Scientist: The target is the endoribonuclease YbeY: MSTEVSNESPVTVDEAEFAALARYVLDQLHVHPQAELSILFVDIPAMSDLHERWMDEPGPTDVLSFPMDELRPGRDDAPSGPGVLGDVVLCPEVAAEQARTAGHSTEEELLLLTTHGILHLLGFDHAEPDEEREMFDLQRKLLLTFLAGR

The starting design is a 91-residue minibinder: LHVPNYLEEVYALLEKYKDNTVMRFFLKHAIKYQQQINRNAALYQQYKRELKEQGYKDEELKRKLAEALRKVYHAQEGFGETMAHVFDKMQ

Folding the sequences together gives this model.
């Protein structure tokens, strides 16, 4: 597993936990152990700049995914990869506001958003209602089973 | 197949902009794409040599190499798009 986690935001995060989450998600989706993934936490100005450049939308957002290779989930006997999945960029300050509204911790929100971002790198989409339900069901399952096993 | 290698130029820009989080992000992203271009180009050339040794020619050779070539172009497109973001920020 080659997952890098970096925090360039003003919010303290447990980087080791996010690395562990990423390893769990990729393993469960049968992605090659040597596949590369980067997780980056940034402040609001940096996220606003990335969001505008990447999505042509003003202001910050909670998570952005920057896919590189076209990796998809594998199968138990045929793992996907190796290769470079790409980057998941999160804004903990935005996540903190969302967590307050949702009634859970900033860390719980960031874990959810990280799982969501990794699924996007692997080609999951929620543009259609059926795709949205499938993706959210999967990310909920992955997160709950990750938390249950720690 | 001609594949320019811009690693030296991108590393020079990365050193110049090392204190700018967004520039550093895109420049590191560009480095990853250039490394992927180089690797995919080497794999393409190796596969092409192997196919020619097996006697494949012309359209059959071209057909068998199509996916390998697509991977090189895909990485080059990613590099170009990434560097467009870098150049826009430099203004």
């Amino acid at each position: 597993m080659s997952t890098e986690v970096s925090n360039e935001s003003p919010v303290t995060v447990d980087e080791a936990e996010f690395a562990a989450l990423a390893r769990y998600v990729l393993d469960q989706l049968h992605v090659h152990p040597q596949a590369e993934l980067s997780i980056l936490f940034v402040d609001i100005p940096a996220m606003s700049d990335l969001h505008e450049r990447w999505m042509d939308e003003p202001g910050p957002t909670d998570v952005l995914s920057f896919p590189m290779d076209e990796l998809r989930p594998g199968r138990d006997d045929a793992p996907s990869g190796p290769g470079v999945l790409g980057d998941v960029v999160l804004c903990p300050e935005v996540a903190a506001e969302q967590a307050r509204t949702a009634g859970h911790s900033t860390e719980e929100e960031l874990l959810l958003l990280t799982t969501h971002g990794i699924l996007h790198l692997l080609g999951f989409d929620h543009a259609e209602p059926d795709e949205e339900r499938e993706m959210f069901d999967l990310q909920r399952k992955l997160l709950l089973t990750f938390l249950a096993g720690r | 197949l001609h594949v320019p290698n811009y690693l030296e130029e991108v590393y020079a820009l990365l050193e110049k902009y090392k204190d700018n989080t967004v520039m550093r992000f895109f420049l590191k992203h560009a480095i990853k794409y250039q490394q992927q271009i180089n690797r995919n180009a080497a794999l393409y050339q190796q596969y092409k040599r192997e196919l020619k040794e097996q006697g494949y020619k012309d359209e059959e050779l071209k057909r068998k190499l199509a996916e390998a070539l697509r991977k090189v172009y895909h990485a080059q497109e990613g590099f170009g798009e990434t560097m467009a973001h870098v150049f826009d920020k430099m203004q």

Where do they meet?

Colleague: The binder's helix 2 lies across a hydrophobic patch that includes target L50, F66, M68 and V89. Around it are the target's acidic E8, D49, D69, E70 and D87, and its basic R53. Binder helix 3 also reaches target D49, R53 and E70. All structures and binding outcomes here are computed, not measured.

Scientist: Each step starts from the working design, the best so far. Mutated residues are always the binder's, and their partners the target's. In helix 3, H74 rests against E70, while H85 touches R53 and hydrogen-bonds to it through the backbone. Could H74Q with H85V give a tighter hold?

Colleague: No, a far looser predicted hold. The model finds no reliable placement for the binder, so contacts cannot explain why.

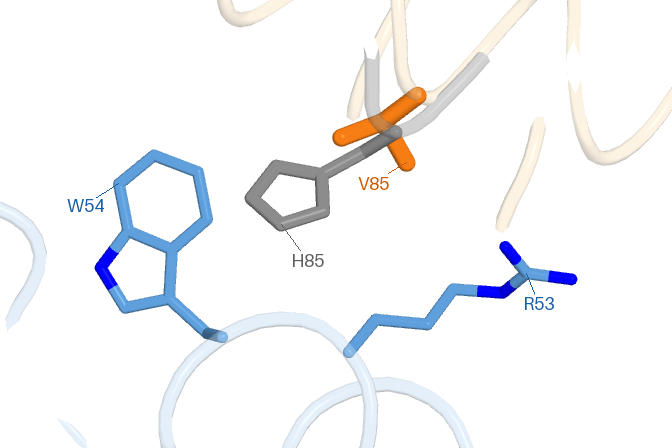
H85V near target R53 and W54, with the old side chain gray, the new one orange and target residues blue. Here and below, any dashes link polar atoms that lie close in one sampled model; a bond that most other predictions lack is treated as absent in the text.

Scientist: Q36 in helix 2 hydrogen-bonds to D69. K89 in helix 3 forms a salt bridge with D49 but lies against R53. Which direction does binding move with Q36S and K89M?

Colleague: Sharply upward in the prediction, and this becomes the working design. S36 keeps the hydrogen bond, and M89 packs against R53. Binder R39 and D88 gain salt bridges to D69 and R53 respectively, and H74 bonds to the M68 backbone. Removing a positive charge beside R53 plausibly helps, though neither mutation is tested alone.

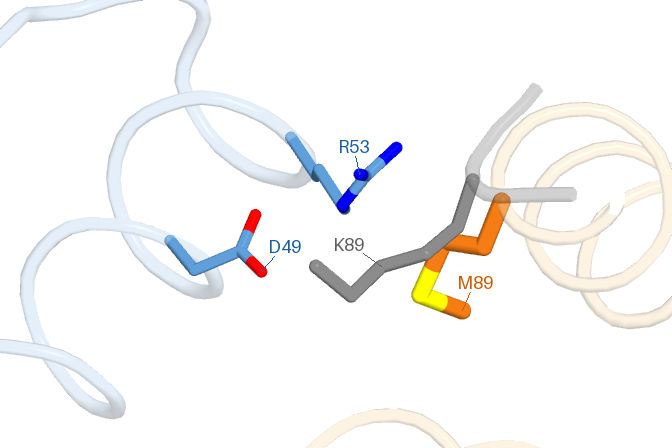
K89M beside target D49 and R53.

Scientist: In helix 2, F26 touches L50 and R53, while Y33 touches M68 and hydrogen-bonds to the P67 backbone. True or false: F26Y with Y33I strengthens binding.

Colleague: False; predicted binding gets weaker. Y26 keeps its partners and I33 still meets M68, but the P67 bond goes, as does binder H74's bond to M68. Losing the ring at 33 may be the cost.

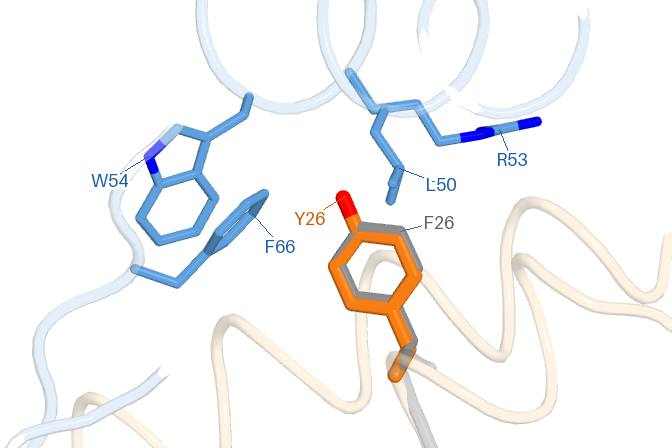
F26Y among target L50, R53, W54 and F66.

Scientist: R24 forms a salt bridge with E8, and F25 nestles among L40, L50, F66, D87 and V89. Tell me what R24I with F25L does to affinity.

Colleague: Lowers it greatly, as modelled. I24 has no lasting partner, and L25 misses F66 and D87. Leucine probably underfills this largely hydrophobic pocket.

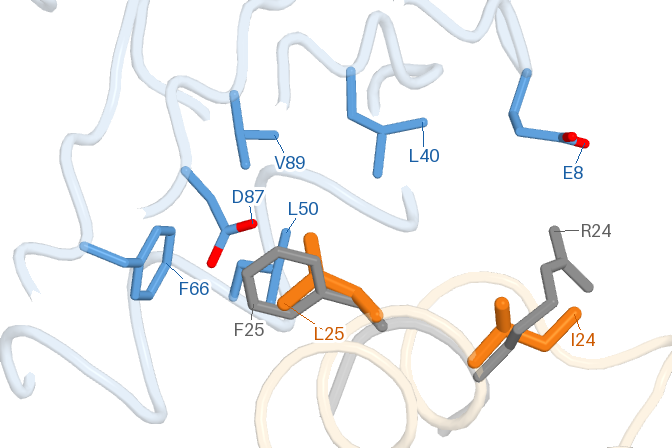
F25L and R24I with target E8, L40, L50, F66, D87 and V89.

Scientist: S36 hydrogen-bonds to D69, and H74 bonds to the M68 backbone while touching E70. Would S36N with H74N be a gain or a loss?

Colleague: A predicted loss. N36 keeps its bond, but N74 disengages. Binder Y33, R39 and R70 also lose their polar links to target P67, D69 and E70, suggesting that this whole stretch is held less well.

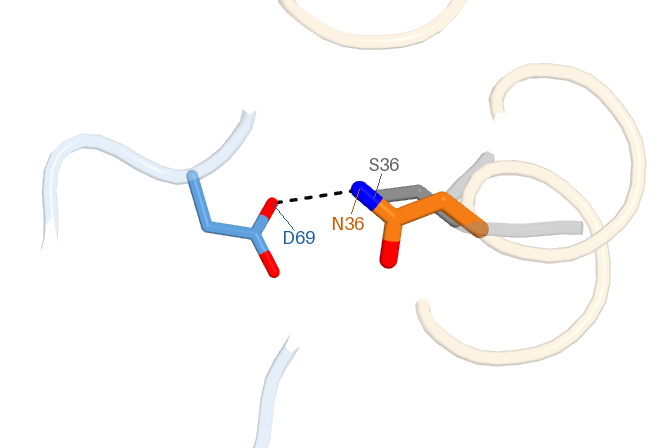
S36N beside target D69.

Scientist: V22 sits against A46, D49 and L50, and Y33 against P67 and M68. Could V22E with Y33S tighten the hold?

Colleague: No, the computed hold is looser. E22 pairs with R53 but brings negative charge near D49, and binder D88 loses its own bridge to R53. S33 only grazes M68. Repulsion and lost packing may both contribute.

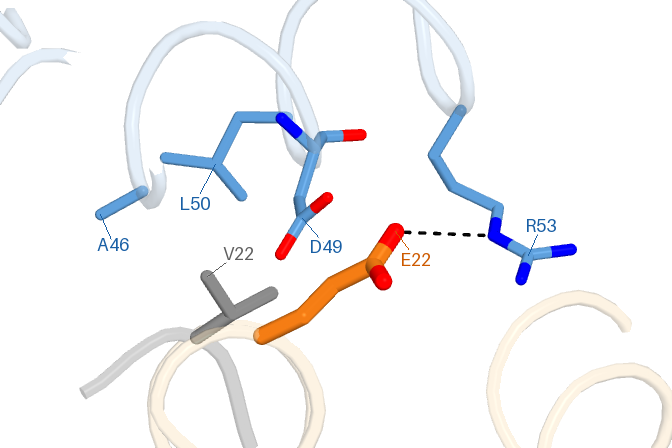
V22E among target A46, D49, L50 and R53.

Scientist: R24 pairs with E8, and F26 leans on L50 and R53. Which direction does binding move with R24Y and F26Y?

Colleague: Nowhere; the prediction stays about flat, so the working design stands. Y24 lets go of E8, while Y26 keeps both partners. That suggests the E8 bridge is dispensable, and points to Y33I and F25L in the earlier losses.

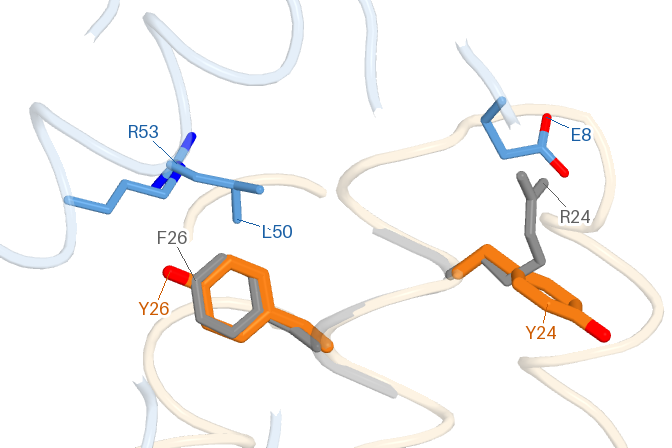
F26Y and R24Y with target E8, L50 and R53.

Scientist: Y33 and H74 bond to the backbone at P67 and M68 respectively. True or false: Y33I with H74R strengthens binding.

Colleague: False; modelled binding weakens. I33 touches M68 and R74 forms a salt bridge with E70, but both backbone bonds disappear, along with binder R39's bridge to D69. The new charge pair apparently cannot compensate.

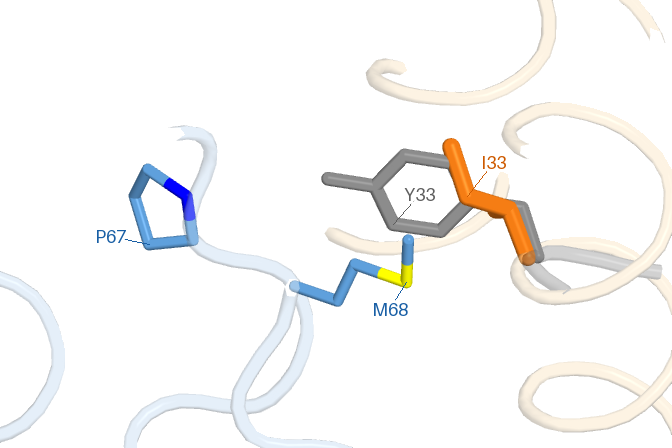
Y33I beside target P67 and M68.

Scientist: F25 fills the hydrophobic pocket, and H74 meets M68 and E70. Tell me what F25E with H74I does to affinity.

Colleague: Lowers it steeply in the prediction. No trustworthy bound arrangement emerges, so there are no contacts to read. Burying a carboxylate near target D87 would probably be costly.

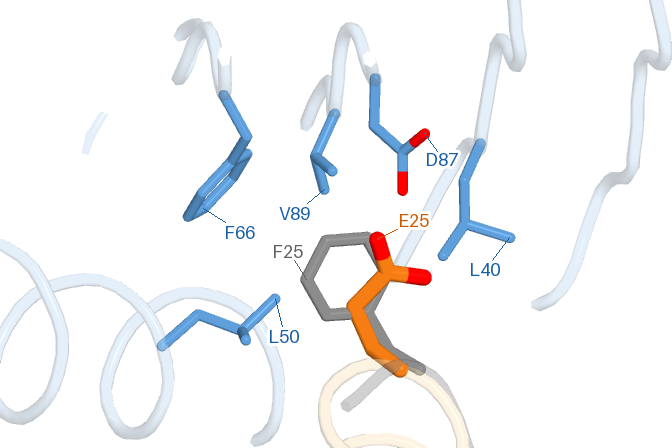
F25E with target L40, L50, F66, D87 and V89.

Scientist: Again take R24, paired with E8, and F25 in its pocket. Would R24K with F25W be a gain or a loss?

Colleague: Neither one, as computed, and neither mutation is kept here. K24 preserves the bridge, while W25 retains the pocket contacts and adds a hydrogen bond to D87. The pocket seems to accept a larger aromatic without rewarding it.

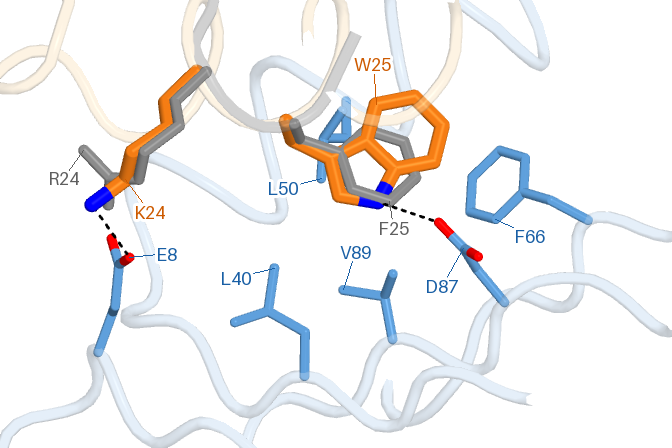
F25W and R24K with target E8, L40, L50, F66, D87 and V89.

Scientist: H29 in helix 2 touches F66 and M68 and hydrogen-bonds to D87. H85 rests on R53. Could H29R with H85V give a tighter hold?

Colleague: Yes, a tighter predicted hold, and both join the working design. R29 keeps the packing, forms a salt bridge with D87 and bonds to the F66 and P67 backbone. V85 hardly reaches R53, and binder F26 loses touch with it. Arginine's reach and charge likely drive the gain, though its effect is not isolated.

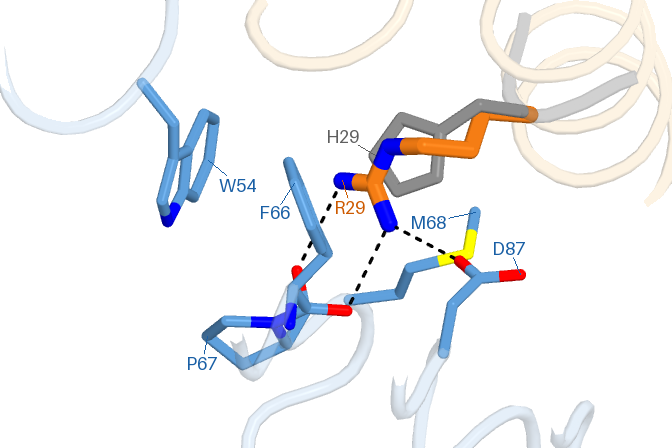
H29R among target W54, F66, P67, M68 and D87.

Scientist: S36 now only brushes D69, and R39 only brushes D69 and V84. Which direction does binding move with S36K and R39Y?

Colleague: Nowhere much in the model, so the working design stays. K36 bridges to D69, Y39 finds no stable partner, and binder H74 loses its contacts. Gains and losses may cancel.

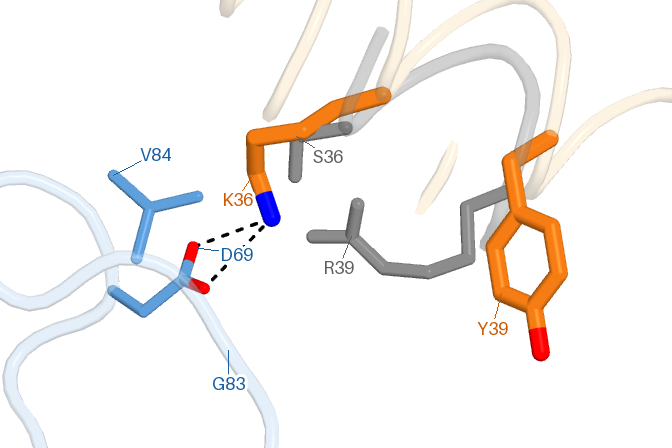
S36K and R39Y near target D69, G83 and V84.

Scientist: R24 still pairs with E8, and Y33 touches M68 and bonds to the P67 backbone. True or false: R24K with Y33W strengthens binding.

Colleague: True, predicted binding improves, and both carry forward. K24 keeps the bridge, and W33 lies on M68 without the P67 bond. Binder K28 gains a bridge to E4, T21 packs against E8, and F26 regains R53. Given the isoleucine and serine results, a broad ring at 33 seems to matter more than the hydrogen bond.

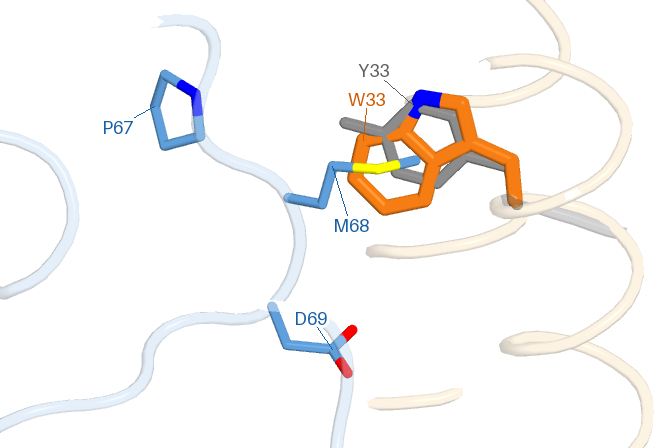
Y33W beside target P67, M68 and D69.

Scientist: T21 hydrogen-bonds to E8 and touches A46, while R29 engages F66, P67, M68 and D87. Tell me what T21V with R29P does to affinity.

Colleague: Lowers the expected affinity drastically. V21 merely touches E8, and P29 keeps only M68. Both positions lose their polar bonds, and proline may also distort helix 2.

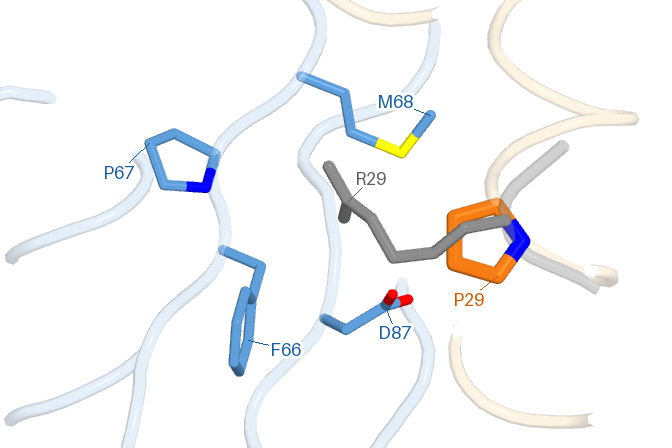
R29P among target F66, P67, M68 and D87.

Scientist: K32 touches M68 and pairs with D87, and R39 now pairs with D69. Would K32T with R39M be a gain or a loss?

Colleague: Neither, by prediction, so the working design is unchanged. T32 packs against M68 and V84, while M39 makes no lasting contact. Both salt bridges vanish, suggesting they contribute little or the new packing offsets them.

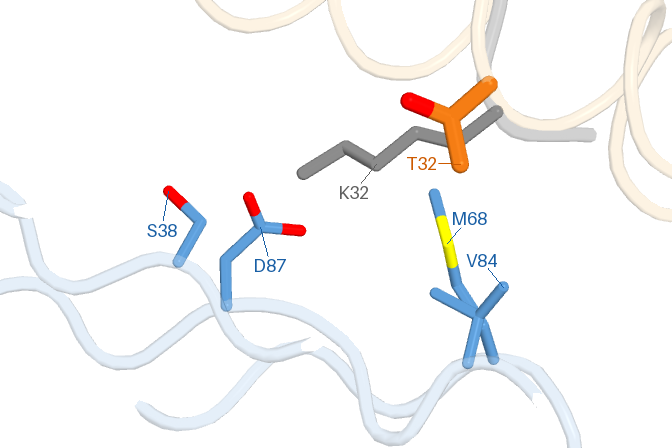
K32T near target S38, M68, V84 and D87.

Scientist: K24 pairs with E8, and F25 occupies its pocket. Could K24Y with F25M tighten the hold?

Colleague: No, the modelled hold loosens. Y24 leaves E8 and binder T21 loses its bond there, while M25 reaches all the same pocket residues. Since tyrosine at 24 is tolerated earlier, flexible methionine is probably a poor substitute for a flat ring.

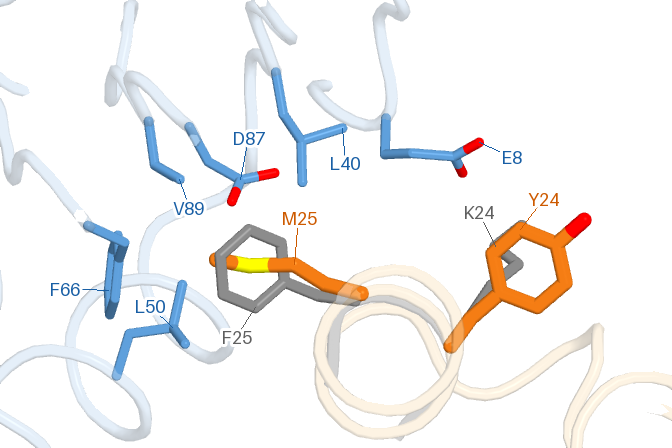
F25M and K24Y with target E8, L40, L50, F66, D87 and V89.

Scientist: F26 lies against L50 and R53, and K32 meets M68 and D87. Which direction does binding move with F26R and K32I?

Colleague: Downward, as computed. R26 loses the packing and puts positive charge beside R53. I32 touches M68 and V84, just as the tolerated threonine does, so F26R is the likelier cause.

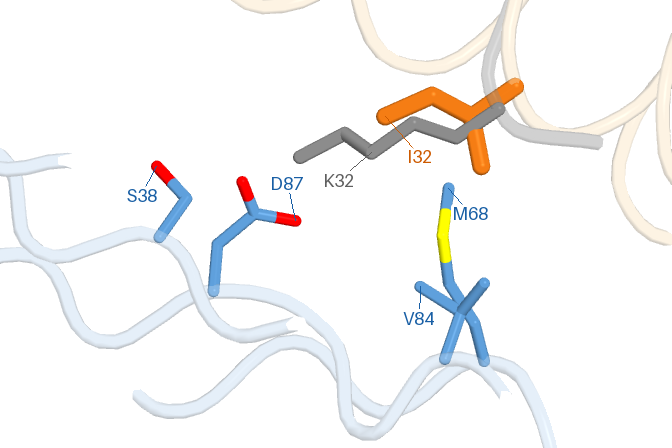
K32I near target S38, M68, V84 and D87.

Scientist: T21 bonds to E8 and touches A46, and V22 fits against A46, D49 and L50. True or false: T21Y with V22W strengthens binding.

Colleague: False; predicted binding gets far weaker. Y21 adds contact with V42 but loses the hydrogen bond, and W22 keeps valine's partners. Binder F25 loses L50, F26 loses R53, and R29 loses its P67 bond. The added bulk may lever helix 2 out of position.

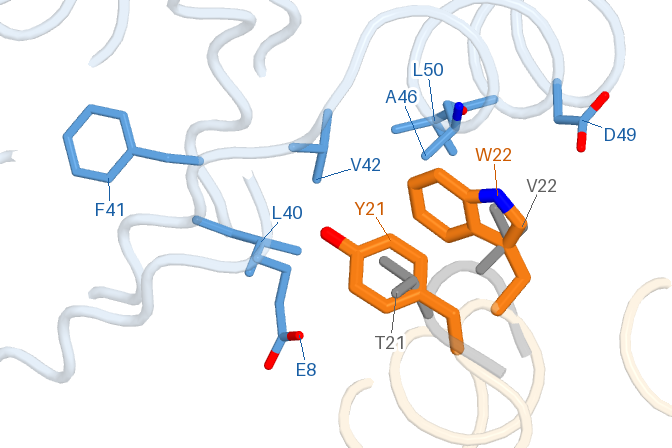
V22W and T21Y with target E8, V42, A46, D49 and L50.

Scientist: Which design ranks best overall?

Colleague: The one carrying R24K, H29R, Y33W, Q36S, H85V and K89M. It has a confidently modelled interface and is predicted to bind far better than the start: LHVPNYLEEVYALLEKYKDNTVMKFFLKRAIKWQQSINRNAALYQQYKRELKEQGYKDEELKRKLAEALRKVYHAQEGFGETMAVVFDMMQ

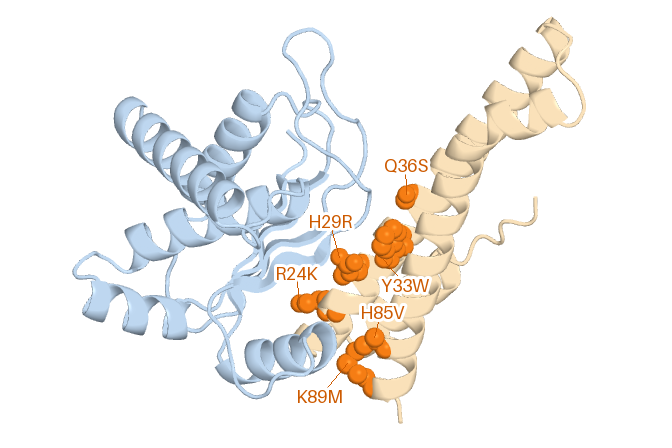
The whole final complex, with the target pale blue, the binder pale orange and side chains that differ from the start as orange spheres.

Scientist: So what does this target want from a binder?

Colleague: The mutations come in pairs, so individual roles are inferred, but the predictions favor an interface carried by helix 2. They favor aromatics at binder position 25 for the hydrophobic pocket, at 26 against target L50 and R53, and at 33 over target M68. Arginine suits 29, where it reaches the target's D87 and nearby backbone. Positions 21 and 22 do best staying small. On helix 3, they favor keeping histidine at 74 and placing an uncharged side chain such as methionine at 89. Binder positions 24, 32, 36 and 39 look more forgiving.

The things to avoid are nonaromatic residues at 25 or 33, proline within helix 2, bulky rings at 21 and 22 together, and like charges beside target D49 or R53.